Engineer: A glutamine on a strand of Ferrous iron transport protein A, from Bacillota, sits ringed by hydrogen bonds from a nanobody's CDR2 loop.

The target is: MPGTKPIDEPNGARRLTELIVGQAGTVASLAQDRPGTRKKLAALGLLPGTRVRLLQRFPSYLIQAGRTQIVLDAELAREIWVRSD

The starting nanobody is: QVQLVESVGGLVQPGDSLRLSCAASGPNFDSYSMAWFRQVPGKEREFVSHISTSGFTDYADSVEGRFTISRDSAKRTVYLQMNTLAPEDTAAYYCAAFLVGSRQMDRPDSYDSWGQGTLVTVSS

Here is the predicted structure of the unmutated complex.
């Protein structure tokens, strides 16, 4: 199959890693099968309902989350599902 | 591991400008997120500004519009341009950096490497 990556979340949510720079949205879900990862994301202030904007993809992901900026490695970033605007 | 050395600060008058620099030694300068923090004796280190690896910036509300952070890859240096200084800006200023991990950029515990600090005094 070609390298097309399907969306794993219903209702059009996409992984944070699949947004384009400048795109904003709302966190829909986190780390469905990875409770340790979900705990790390919560400790960074990322919860369902959090408003986020992707600022940078390389070399790591930088997001605006409320009044703070958070850097994420790709492993954590791909576990954040975002319903884009 | 990066080593960070801030420029000499100074004693200035209200309304003056001052530019701090932070020279980084070691490999991988372009891969570091860099920040400035400041500390008044008896208080916790306070976030001043951050600059990402790709040059995105952020500022504490108290300095936004007056301070500008920048980086120069060729000189392996981060700068803090401080304009319209007020007595409330008197503090020890610290350069900070981290290379890897997932971090909140405005938290001191997010940073792995720190400069020695440099004193900026704005007369009252």
């Amino acid at each position: 199959m070609p390298g097309t990556k399907p969306i794993d979340e219903p209702n059009g949510a996409r992984r944070l890693t699949e947004l384009i720079v400048g795109q904003a949205g709302t966190v829909a879900s986190l780390a469905q099968d990875r409770p340790g990862t979900r705990k790390k994301l919560a400790a960074l202030g990322l919860l369902p309902g959090t408003r986020v904007r992707l600022l940078q993809r390389f070399p790591s992901y930088l997001i605006q989350a409320g009044r703070t900026q958070i850097v994420l490695d790709a492993e954590l970033a791909r576990e954040i599902w975002v319903r884009s605007d | 591991q990066v080593q960070l050395v801030e420029s000499v600060g100074g004693l200035v008058q209200p309304g003056d400008s001052l530019r701090l620099s932070c020279a980084a030694s070691g490999p991988n300068f372009d891969s570091y997120s860099m920040a400035w923090f400041r500390q008044v004796p008896g208080k916790e280190r306070e976030f001043v500004s951050h600059i990402s690896t790709s040059g995105f910036t952020d500022y504490a509300d108290s300095v936004e519009g007056r301070f500008t952070i920048s980086r120069d890859s060729a000189k392996r240096t981060v700068y803090l341009q401080m304009n319209t200084l007020a007595p409330e800006d008197t503090a020890a200023y610290y350069c900070a950096a981290f290379l890897v991990g997932s971090r909140q950029m405005d938290r001191p515990d997010s940073y792995d490497s720190w400069g020695q600090g440099t004193l900026v005094t704005v007369s009252s």

Analyst: That is target Q56, numbering each chain sequentially rather than by antibody convention. The binder's CDR3 runs along another target strand, at Q69 and V71. Every structure here is computed rather than measured, as is every verdict on whether binding rises, falls or holds.

Engineer: What does F98H+S102I do in the binder's CDR3?

Analyst: It is predicted to be severely damaging. F98 rests against target V71, while S102 touches target L72 and hydrogen-bonds to D73. The mutant cannot be placed reliably, and neither replacement can be blamed alone.

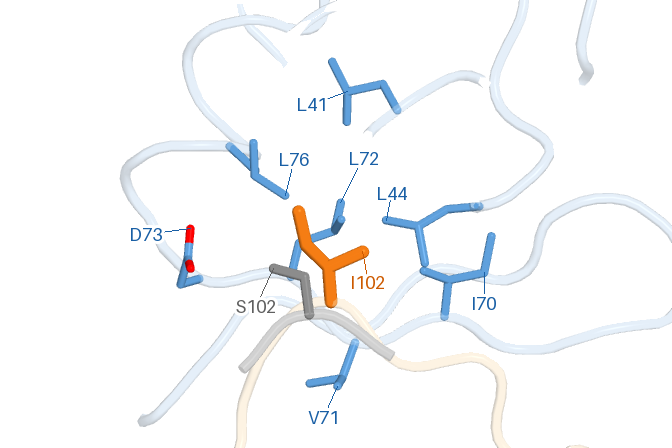
S102I is overlaid on the earlier pose near target L72 and D73, with the old side chain gray, the new one orange and target residues blue. Dashes in these pictures mark polar contacts in a single prediction; the description keeps to bonds found in a majority of the models.

Engineer: And R103H?

Analyst: It scores below the baseline, still the starting design. R103 pairs its backbone with that of target V71. Histidine could in principle do likewise, but its position is uncertain, so the loss is unexplained.

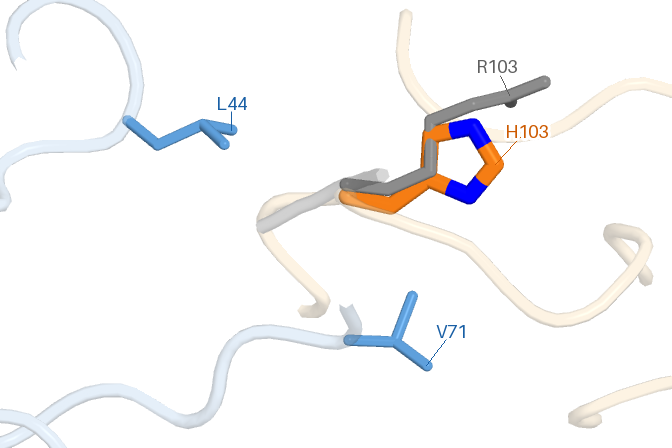
R103H is overlaid on the earlier pose beside target L44 and V71.

Engineer: What about Q104M?

Analyst: That is predicted to be tolerated, without gain, so the baseline stays. Methionine keeps glutamine's contact with target L44 but loses the hydrogen bond to its backbone, suggesting that bond is dispensable.

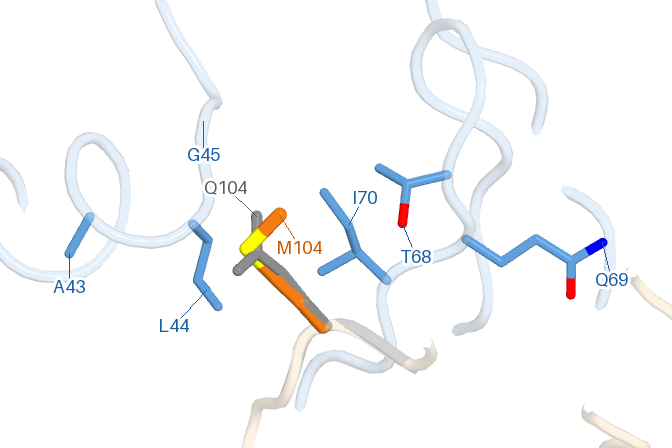
Q104M appears with target A43, L44 and G45.

Engineer: How does V100R+Q104R fare?

Analyst: It scores far above the baseline and takes its place. R104 lies against target L44 without glutamine's hydrogen bond, and position 100 has no persistent contact before or after. Both replacements add positive charge, but the contacts neither explain nor apportion the gain.

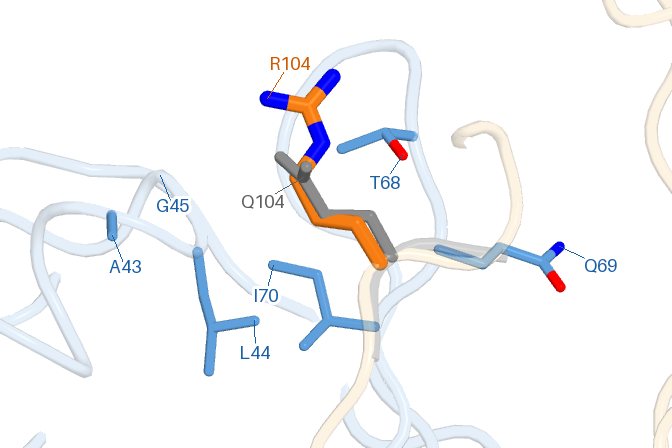
Q104R is shown near target L44 and I70.

Engineer: What of S33E+D58T, in CDR1 and CDR2?

Analyst: The pair is predicted to be damaging. E33 presses on target V71, which serine only grazes, and T58 adds a hydrogen bond to the existing contact with target Q69. Putting a carboxylate against valine may cost more than these contacts return.

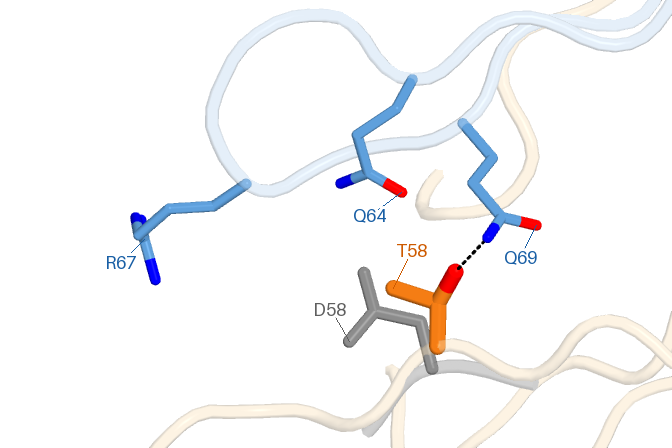
D58T appears with target Q64, R67 and Q69.

Engineer: And M105V, in CDR3?

Analyst: It is predicted to be advantageous and joins the baseline. Valine keeps the backbone pairing and side-chain contact with target Q69, giving up methionine's reach to V71. Its beta-branched shape may favor the extended backbone that pairing needs.

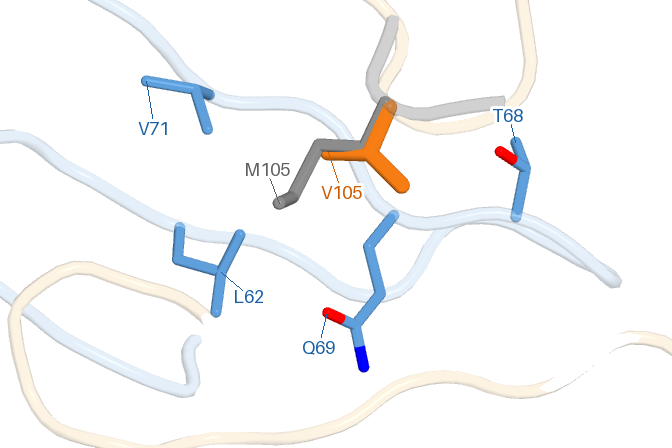
M105V is drawn beside target Q69 and V71.

Engineer: What happens with T53R+S54L, in CDR2?

Analyst: This mutant scores far below the baseline. R53 still bonds to target Q56 but leaves P59. L54 trades serine's hydrogen bonds to target Q56 and F58 for contact with L55, and binder S102 loses target L76. This turn may lack room for larger side chains.

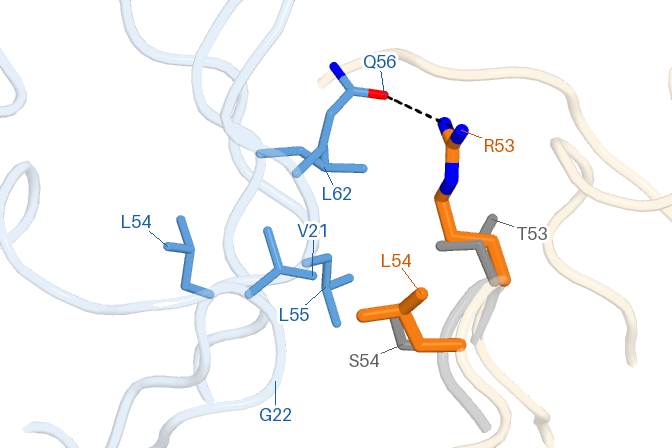
T53R+S54L is shown near target L55 and Q56, with the old binder overlaid on the new pose.

Engineer: And F56V+R104Y?

Analyst: Heavy damage is predicted. In the baseline, F56 covers target L55, Q56 and L62, and R104 meets target L44. Valine probably cannot span the ring's patch, though the mutant has no dependable pose and tyrosine may contribute.

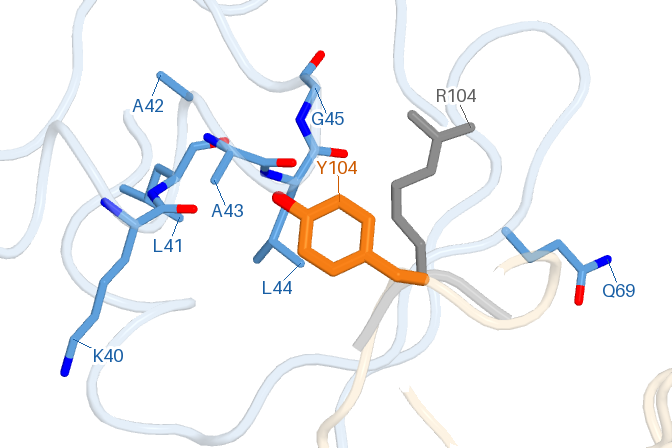
R104Y is overlaid on the earlier pose near target A43 and L44.

Engineer: How about S102A+R104Q?

Analyst: It scores below the baseline. Alanine loses serine's hydrogen bonds to target D73 and only brushes L72 and L76. Q104 regains its bond to the target L44 backbone, apparently without compensating.

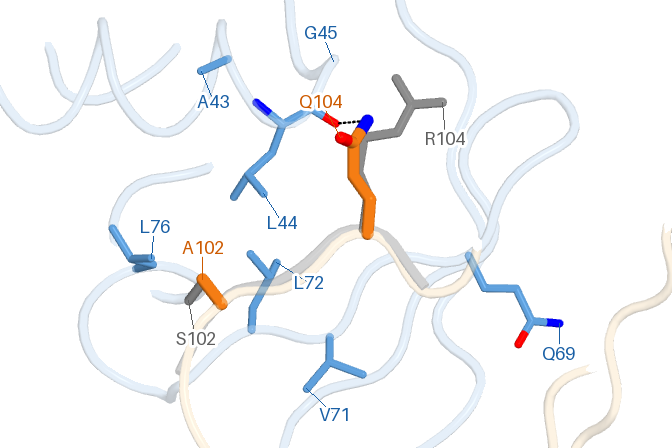
S102A+R104Q appears with target L44, L72 and L76.

Engineer: What does S54G+L99R give?

Analyst: It scores above the baseline, and both replacements carry forward. G54 retains only the backbone hydrogen bond to target Q56, binder S102 loses target L76, and position 99 has no lasting contact either way. Glycine might ease the turn, or the added charge might help; the contacts do not account for the gain.

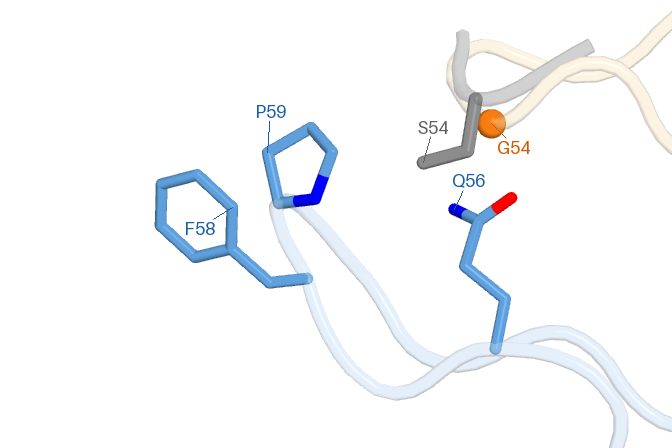
S54G is drawn with target Q56, F58 and P59.

Engineer: And S33Y+T53I?

Analyst: That is predicted to be damaging. Y33 gains a hydrogen bond to target Q56 and firmer contact with V71. I53 stays against target P59 but loses threonine's bond to Q56, for which tyrosine's may be a poor substitute.

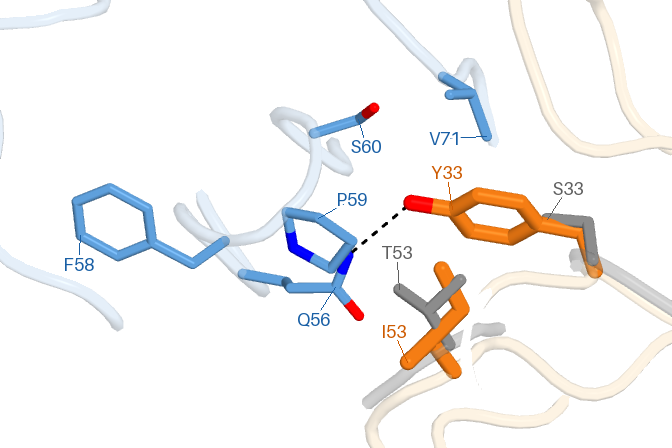
S33Y+T53I is shown with target Q56, P59 and V71.

Engineer: What about T53N+R104Q?

Analyst: It scores about level with the baseline, which stands. N53 preserves the contacts with target Q56 and P59 and adds a bond to S60, while Q104 recovers its bond to target L44. Arginine at 104 thus seems optional, unless the replacements offset each other.

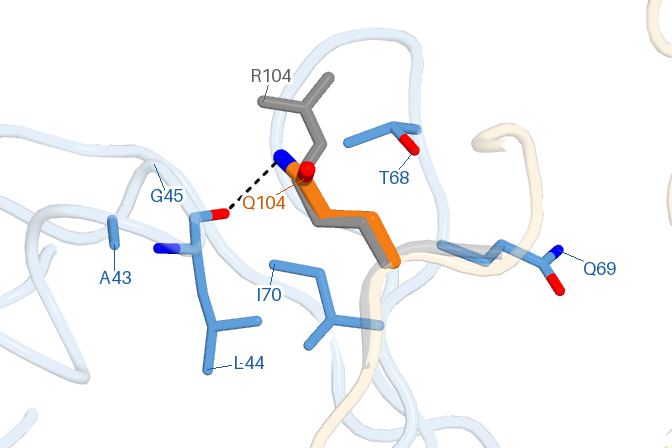
R104Q appears beside target A43, L44 and G45.

Engineer: How does S52Y do?

Analyst: The mutant scores below the baseline. Tyrosine touches target Q56, P59, L62 and V71 and bonds to the S60 backbone, but forfeits serine's hydrogen bond to Q56. A small polar group seems worth more here than broad coverage.

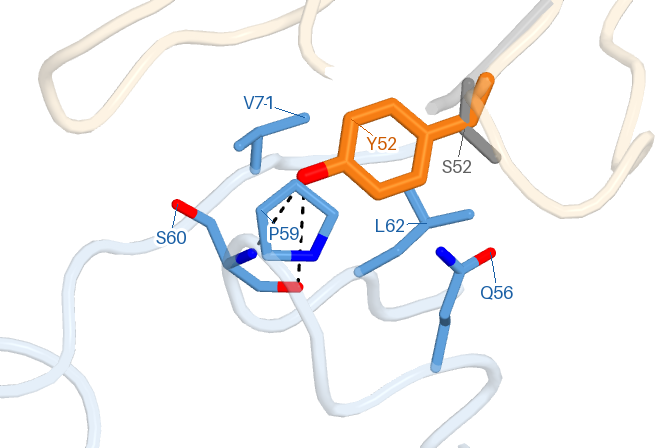
S52Y is drawn among target Q56, P59, S60 and L62.

Engineer: And R104W+V105L?

Analyst: It is predicted to be strongly damaging. W104 extends from target L44 to A43 and I70 and bonds to the L44 backbone; L105 keeps target Q69 and adds V71. Binder H50 and R103 also gain contacts, but T53 and T57 lose hydrogen bonds to target Q56 and Q69, respectively. Bulk in CDR3 may unseat CDR2.

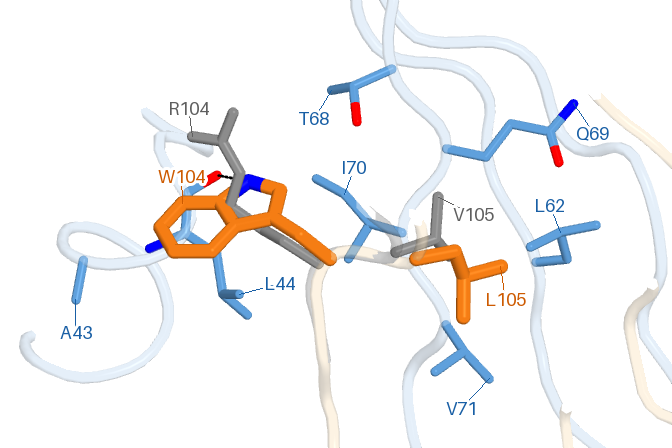
R104W+V105L appears with target L44, Q69, I70 and V71.

Engineer: What of R103W?

Analyst: It falls far below the baseline. No trustworthy pose shows whether the backbone pairing with target V71 survives. Taken with histidine, this suggests that rings fit poorly here or that arginine's charge matters.

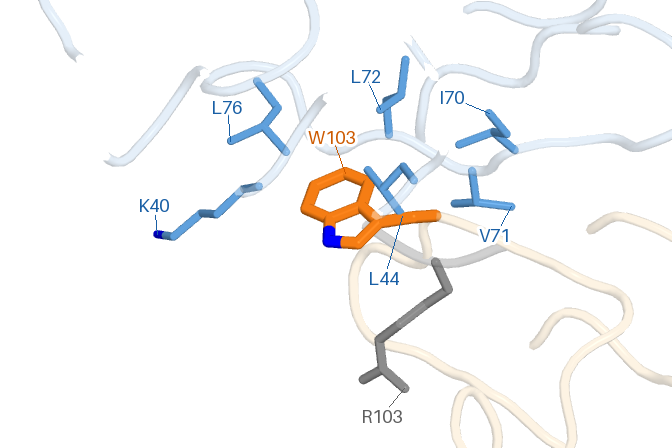
R103W is overlaid on the earlier pose near target L44 and V71.

Engineer: And T53S+V105Y?

Analyst: The predicted damage is large. S53 keeps its bond to target Q56 but loses P59. Y105 leaves target Q69 for Q64 and G66 through T68, pairing its backbone with R67. The binder shifts, gaining contacts elsewhere while its S52, G54 and F56 all lose target Q56. Tyrosine may be pushing the strand pairing out of register.

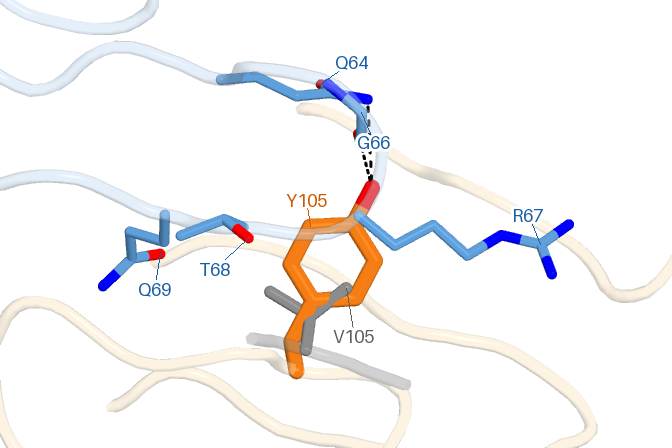
V105Y is shown near target Q64, R67 and Q69, with the old binder overlaid on the new pose.

Engineer: Which design comes out best overall?

Analyst: The one carrying S54G+L99R+V100R+Q104R+M105V, which scores far above the start and has a confidently predicted interface.

Its sequence is: QVQLVESVGGLVQPGDSLRLSCAASGPNFDSYSMAWFRQVPGKEREFVSHISTGGFTDYADSVEGRFTISRDSAKRTVYLQMNTLAPEDTAAYYCAAFRRGSRRVDRPDSYDSWGQGTLVTVSS

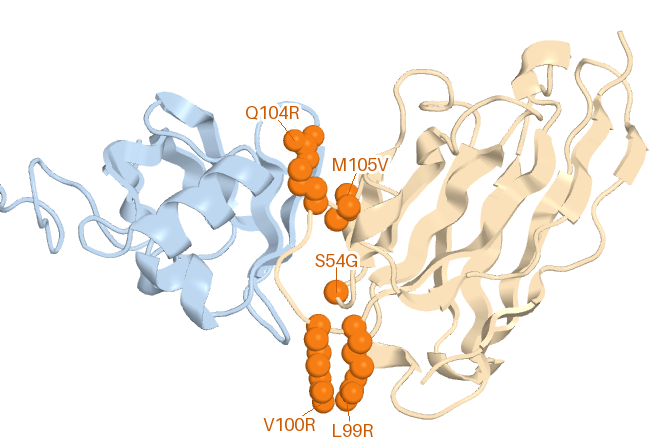
The whole final complex shows the target in pale blue and the binder in pale orange, with side chains that differ from the start as orange spheres.

Engineer: So what does this target want from a binder?

Analyst: The predictions favor a compact CDR2 around target Q56: serine at binder position 52, threonine or perhaps asparagine at 53, something tiny at 54, and phenylalanine at 56 over target L55 and L62. In CDR3, they favor R103 and V105 pairing their backbones with target V71 and Q69, supported by F98 against target V71 and S102 bonding to target D73. Binder D61 and D106 also engage target R67 and T68, though neither is varied.

Position 104 appears to accept long, flexible side chains against target L44. Arginines at 99 and 100 accompany predicted gains, but only in paired replacements. The predictions argue against new aromatic rings at 52 and 103 and, less directly, at 104 and 105, especially where extra contact costs the hydrogen bonds to target Q56 and Q69.